# Side-chain requirements for a minibinder against a mite IAP-like protein

A protein surface that mixes exposed hydrocarbon with charged groups poses a double problem: a binder must cover the nonpolar side chains while leaving each nearby charge with a partner or with water. The baculoviral IAP repeat-containing protein 7-B-like of *Panonychus citri* presented such a surface. All structures and changes in binding described here were computed, and none was verified by experiment.

Target sequence, possibly a single domain: MDESFDECGYKFIGSPSLYMYYHYSIDNIRNAYPNQLIYLSASERLETFCNWPRPEINVVKLSEAGFFYHGRGDKVICFHCNVCIHDWQLDDDPLVEHARYSPRCHFIYVKCGMEFIFKSVIAKRKPQVPKAVVPKDDRYKCKVCKEKEIECILNPCEHAVSCTDCILDKMNCPICQTHIKKVMRLSLID

Starting binder sequence: GEIREIIKNYREMRRELYDAFMKYLEERDDDDDEDEAEEAFRNFKRLKREYYEDFMRRLERVLQ

This is the structural model for those sequences.
Amino acid sequence: MDESFDECGYKFIGSPSLYMYYHYSIDNIRNAYPNQLIYLSASERLETFCNWPRPEINVVKLSEAGFFYHGRGDKVICFHCNVCIHDWQLDDDPLVEHARYSPRCHFIYVKCGMEFIFKSVIAKRKPQVPKAVVPKDDRYKCKVCKEKEIECILNPCEHAVSCTDCILDKMNCPICQTHIKKVMRLSLID
Amino acid sequence: GEIREIIKNYREMRRELYDAFMKYLEERDDDDDEDEAEEAFRNFKRLKREYYEDFMRRLERVLQ
């Protein structure tokens, strides 16, 4: 089998049932859960633009680039990485701006690839560019040390909470306090 | 076992390479030299390929 894992993990754009299929891989956990599951499809994202105030901006391109309408001004939000971009200019390319402001976004990587992301980031900026708010994403960091990635799932509570080092001396889940009967390590091999 | 350790080490090396490159891109200034960035991307791609090839060699040794 070809080893095609990327640094963001597997290609997770789909229904919640696909996330169950991958639940024992740290890359799957890392990339399995877009922040806004209800906006997984471009058509659902496009529907959010019904009261969009900028008719000169191509909302089909915005939705295809992973954005849904926030509901105020011209703010759009990526369903996967939560980057918020506003102050759009007529000649902006939504995919380029998405990659520029959120180069770690798994959606943009799957859709466009690393070469596109690199070129988008290094491209010379125009005098007028949209503005962005990039949220901190630490969903997949160990909840104990907050430095290493999550490497373990705990039984019976099934929380994925800790790196291997931090769980060694714990008797109870750091999240829910359930007694730990078994520690299962996450693996890349499925 | 040995296979799991080989996979874990490859994932760590690749993650560290990715994080270093993405940090470079995030800290890069609009005024910075494009030729320097192009070289950094070429090095990233080269190291990524080298890590994968080393990973495959280690797996093949254990699986024979």

The 64-residue binder comprised two helices joined by a loop. Its Phe21, Met22, Leu25 and Phe41 lay against a patch around target Met114 and Phe118, while its Asp19 and Glu26 formed salt bridges with target Arg104. Each candidate carried several binder substitutions and was compared with the reference, the best design up to that point.

## The first helix and the loop

Arginine 11 to glutamate in the first helix, with aspartate 30 to proline in the loop, was predicted to favor binding. Arg11 had only grazed the target, whereas Glu11 lay against target Ser187 and paired with target Arg185, an opposite charge. Pro30 gave up contact with target Arg125, and the binder shifted. This candidate became the reference.

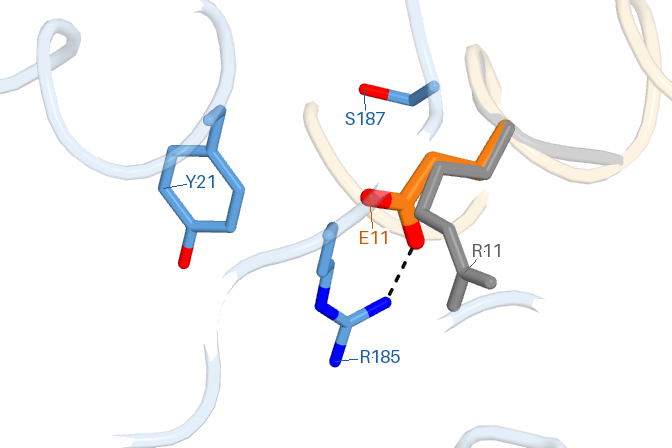
Arginine 11 to glutamate near target Tyr21, Arg185 and Ser187, with the old binder overlaid on the new pose (old side chain gray, new orange, target blue). Dashes in these pictures mark polar contacts in a single prediction; the text goes by what most predictions agree on, which may be fewer bonds.

Predicted affinity fell sharply after isoleucine 7 to tyrosine, arginine 14 to proline and phenylalanine 21 to methionine, all in the first helix. No reliable binding arrangement emerged. Proline, lacking an amide hydrogen, may have disrupted the helix, and the ring that had covered target Met114 and Phe118 was also gone.

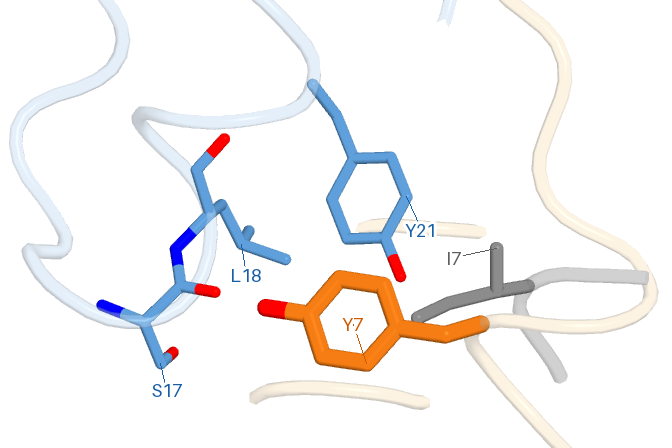
Isoleucine 7 to tyrosine, overlaid on the earlier pose near target Ser17, Leu18 and Tyr21.

Tyrosine 10 to histidine, arginine 28 to glutamine and lysine 48 to arginine looked like a downgrade in the model. In the loop, Gln28 lost the contact that the longer arginine had made with target Ile122. Arg48, in the second helix, only brushed the target, and position 10 remained unengaged.

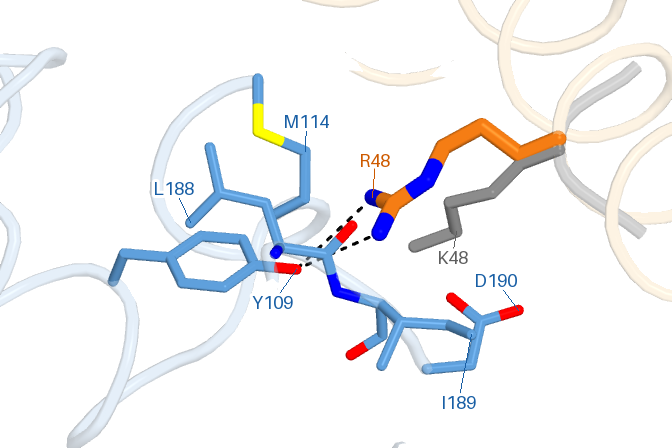
Lysine 48 to arginine beside target Tyr109, Met114, Leu188, Ile189 and Asp190.

## Around the target's nonpolar patch

With arginine 15 to glutamate, arginine 28 to tyrosine and phenylalanine 41 to tyrosine, the computed interface surpassed that of the reference. In a shifted pose, Glu15 paired with target Arg30, replacing a bridge from Arg15 to target Glu151. The Tyr28 ring covered target Val121 as well as Ile122. In the second helix, Tyr41 preserved the packing on target Met114, Glu115 and Phe118 and added a hydrogen bond to the Glu115 backbone. All three were carried forward, although the binder's Glu11 lost its salt bridge.

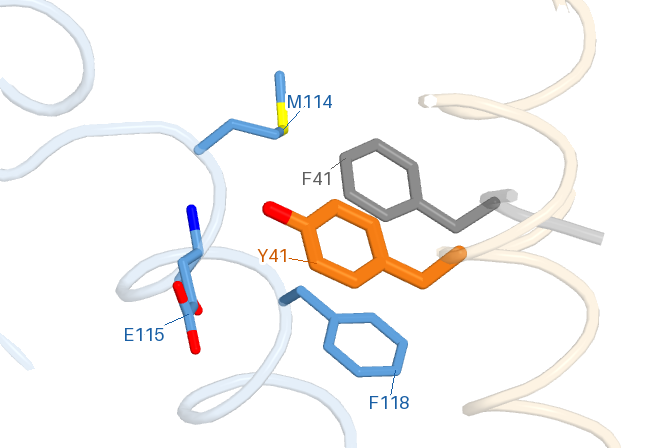
Phenylalanine 41 to tyrosine against target Met114, Glu115 and Phe118.

Lysine 23 to proline, leucine 25 to histidine and glutamate 34 to isoleucine were a severe predicted setback, leaving no dependable pose. Leu25 had fitted against target Pro103, Phe118 and Val121, a nonpolar setting probably ill suited to histidine. Pro23 may also have distorted the first helix, and Ile34 replaced a residue resting on target Ile122.

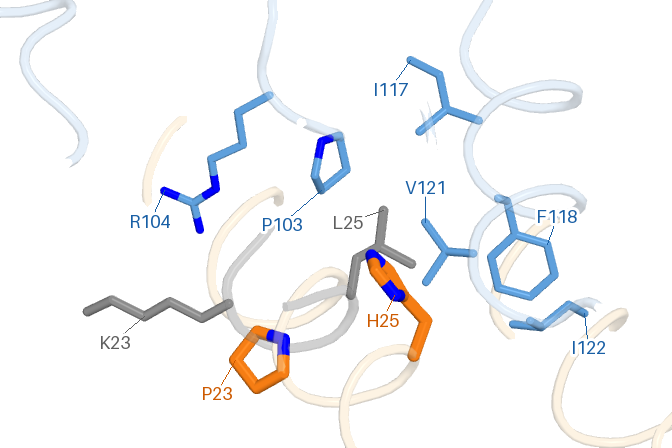
Leucine 25 to histidine and lysine 23 to proline near target Pro103, Arg104, Phe118 and Val121.

Arginine 14 to asparagine with tyrosine 41 to methionine made the modelled binder adhere less well. Position 14 had no stable contact in either form. Met41 packed on the same target residues as tyrosine but lost the hydrogen bond, a plausible cost even though the binder's Lys45 gained a bridge to target Glu115.

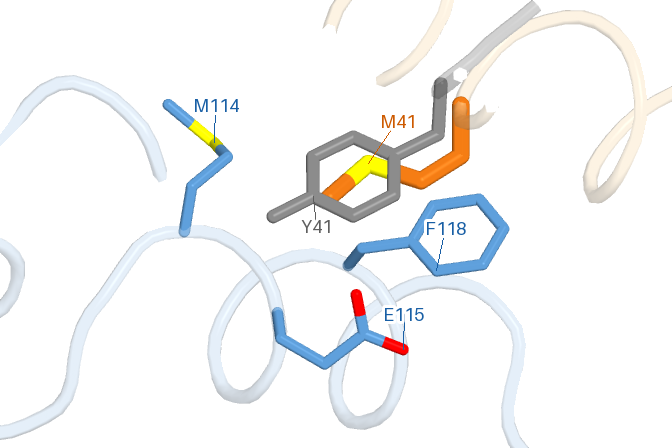
Tyrosine 41 to methionine against target Met114, Glu115 and Phe118.

Tyrosine 18 to glutamate, tyrosine 28 to phenylalanine and glutamate 38 to valine were predicted to be strongly unfavorable. Phe28 retained the loop's packing, but Glu18 lost light contacts with target Arg104 and Met114. Val38, short and uncharged, scarcely reached target Phe118 and forfeited a salt bridge to target Lys119, so these two helical changes seemed the likelier causes.

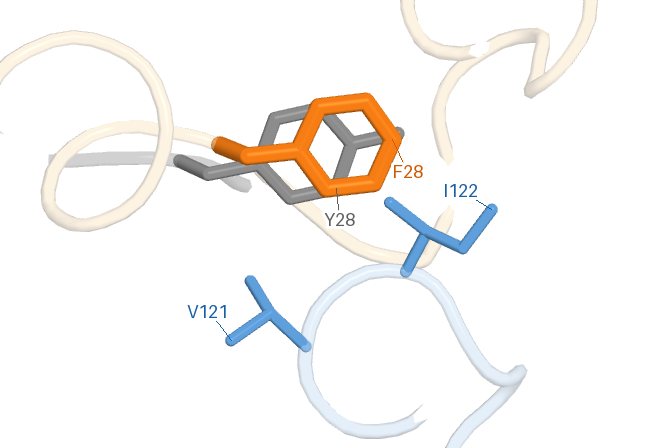
Tyrosine 28 to phenylalanine beside target Val121 and Ile122.

## The flanks of the interface

Predicted affinity rose after arginine 14 to glycine, phenylalanine 44 to tyrosine and leucine 59 to methionine. In the second helix, Phe44 had only skimmed target Met114, whereas Tyr44 hydrogen-bonded to target Asp27, a good acceptor for a hydroxyl. Gly14 came lightly against target Ile26 and Ile29, perhaps permitting a closer approach, and Met59 made no stable contact. The binder shifted and lost its bridge to target Lys119. This candidate became the reference.

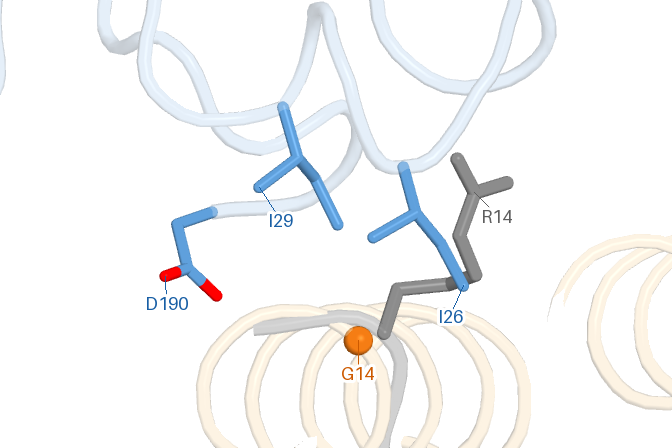
Arginine 14 to glycine near target Ile26, Ile29 and Asp190.

Three reversions, glutamate 11 to arginine, glycine 14 to arginine and tyrosine 41 to phenylalanine, looked detrimental in the calculation. Arg11 gained packing on target Ile26 and Arg14 a salt bridge to target Asp27, but Phe41 could not make the backbone hydrogen bond. The result again suggested a role for that hydroxyl without isolating it.

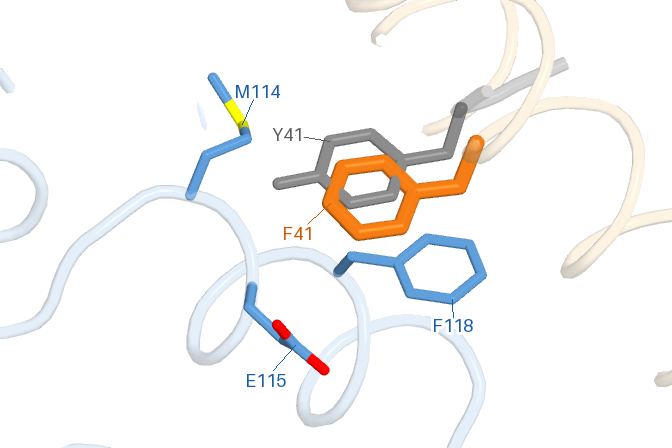
Tyrosine 41 to phenylalanine against target Met114, Glu115 and Phe118.

With isoleucine 7 to tyrosine, proline 30 to aspartate and tyrosine 51 to tryptophan, the computed interface fell short of the reference. Position 7 stayed unengaged, and Asp30 touched target Arg125, as proline by then did. The bulkier Trp51 lost the second helix's tyrosine contact with target Ile26, possibly through a poorer fit.

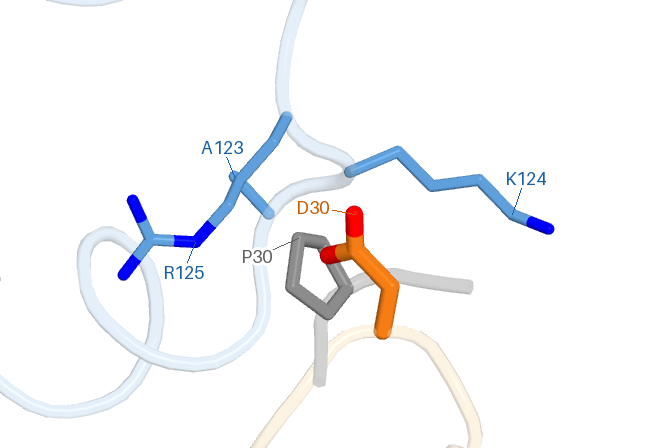
Proline 30 to aspartate beside target Ala123, Lys124 and Arg125.

## The helix ends and polar margins

Arginine 4 to methionine with glycine 14 to methionine was a predicted setback. Neither methionine engaged the target, and the light contacts of Gly14 vanished. The binder moved and its Leu25 left target Pro103, perhaps because added bulk at position 14 altered its seating.

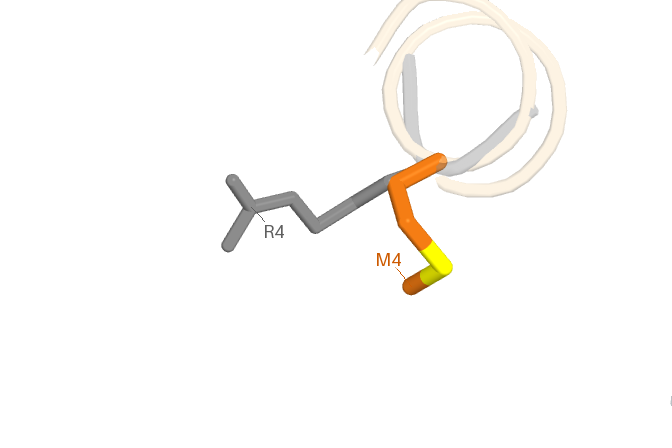
Arginine 4 to methionine, with the old binder overlaid on the new pose and no target residue near enough to draw.

Aspartate 19 to glutamate, lysine 23 to glutamate and leucine 63 to methionine weakened the modelled association. Glu19 kept the bridge to target Arg104, Glu23 still only grazed that residue, and Met63 was unengaged. The binder's Leu25 again left target Pro103, but the substituted residues' own contacts did not explain the decline.

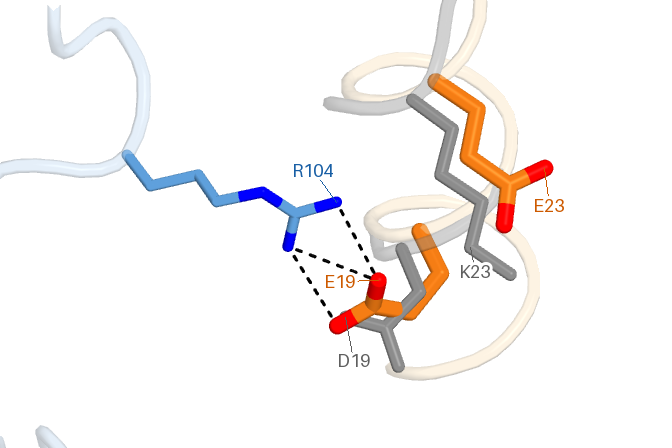
Aspartate 19 to glutamate and lysine 23 to glutamate beside target Arg104.

Glutamate 34 to aspartate, tyrosine 52 to asparagine and phenylalanine 55 to tyrosine, all in the second helix, were predicted to be highly unfavorable. The binder found no credible placement. Glu34 had rested on target Ile122 and Tyr52 on target His23, and shorter side chains may have reached neither. Phe55 had only brushed target Tyr22.

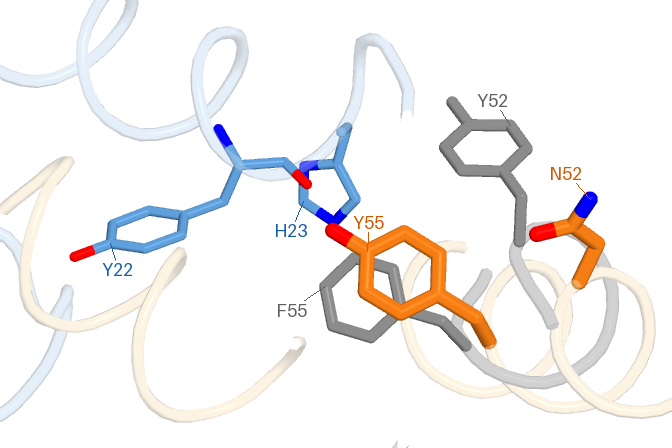
Tyrosine 52 to asparagine and phenylalanine 55 to tyrosine, overlaid on the earlier pose near target Tyr22 and His23.

Predicted affinity dropped after phenylalanine 21 to methionine, lysine 48 to histidine and methionine 59 to valine. Met21 still packed on target Met114 and added Phe118, while position 59 remained unengaged. Lys48 had lain along target Ile26 and paired with Asp27; histidine, shorter and mostly neutral, did neither, the likeliest source of the loss.

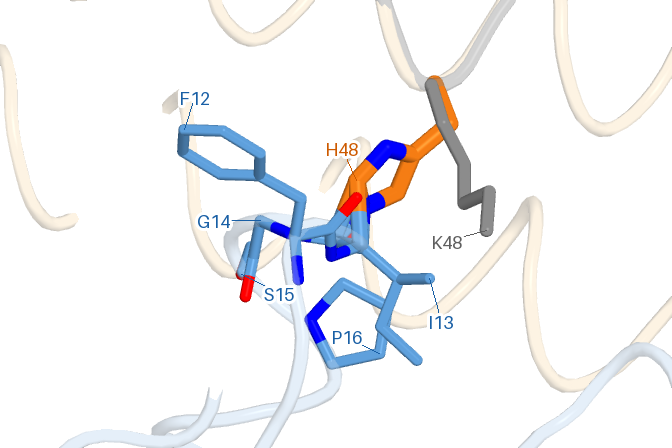
Lysine 48 to histidine near target Phe12 to Pro16, with the old binder overlaid on the new pose.

## The loop and the outlying helical positions

Tyrosine 28 to phenylalanine, proline 30 to glutamate and glutamate 34 to alanine looked far poorer in the model, which settled on no trustworthy pose. The original residues had covered target Val121, Ile122 and Arg125. Losing proline's rigidity and glutamate's reach may have loosened this edge, although a contribution from Phe28 could not be excluded.

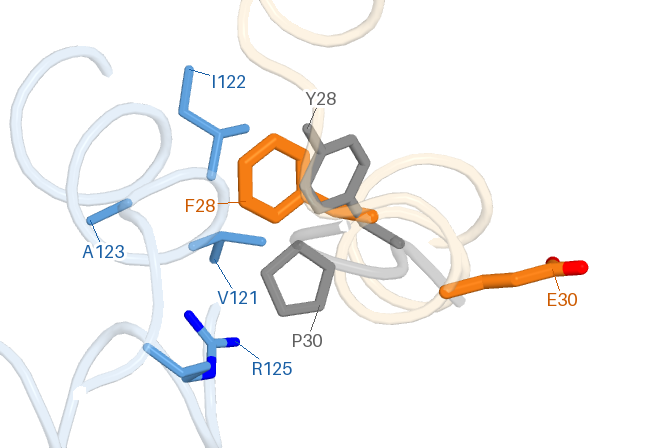
Tyrosine 28 to phenylalanine and proline 30 to glutamate, overlaid on the earlier pose near target Val121, Ile122, Ala123 and Arg125.

With glutamate 11 to tyrosine and methionine 59 to tyrosine, the computed interface was much worse than that of the reference. Tyr11 packed on target Ile26, where glutamate had only grazed Ile29, and Tyr59 found no partner. The binder shifted, its Leu25 leaving target Pro103 and its Glu34 leaving target Ile122, which suggested that a peripheral contact had come at the expense of established ones.

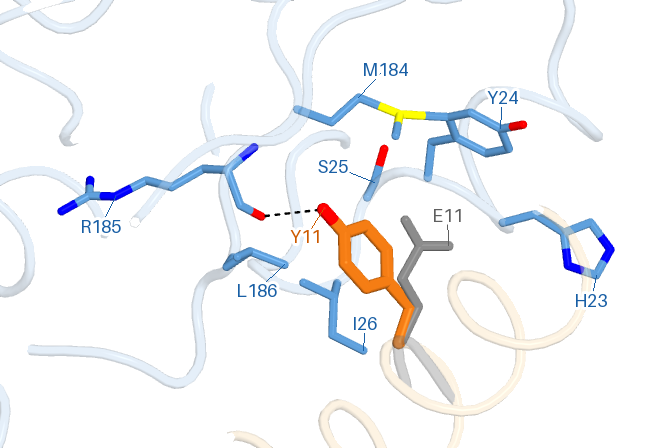
Glutamate 11 to tyrosine near target His23 to Ile26 and Met184 to Leu186, with the old binder overlaid on the new pose.

## What the target asks of a binder

The best design was the candidate that introduced Gly14, Tyr44 and Met59, retaining Glu11, Glu15, Tyr28, Pro30 and Tyr41. It was predicted to bind far better than the starting design, through a confidently modelled interface.

Final binder sequence: GEIREIIKNYEEMGEELYDAFMKYLEEYDPDDDEDEAEEAYRNYKRLKREYYEDFMRRMERVLQ

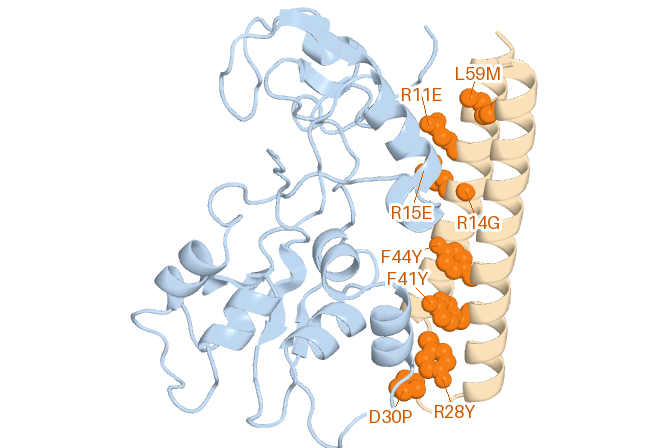
The final complex, with the target pale blue, the binder pale orange and side chains differing from the start as orange spheres.

Because no substitution was tested alone, the individual preferences remained inferences. The predictions favored nonpolar side chains at binder positions 21, 22 and 25 over target Pro103, Met114, Phe118 and Val121, with Ala37 and Glu38 also against target Phe118. Tyrosine suited position 41, where it both packed and hydrogen-bonded, and position 28, over target Val121 and Ile122, supported by the binder's Pro30 and Glu34.

At the margins, they favored acids at binder positions 19 and 26 for target Arg104, and at 15 for target Arg30. Target Asp27 was served by the binder's Tyr18, Tyr44 and Lys48, and target Ile26 and His23 by its Tyr51 and Tyr52. The predictions argued against proline within the first helix, histidine at 25 or 48, removal of the hydroxyl at 41, shorter side chains at 34, 38 or 52, and added bulk at 11, 14 or 51 once both helices were seated.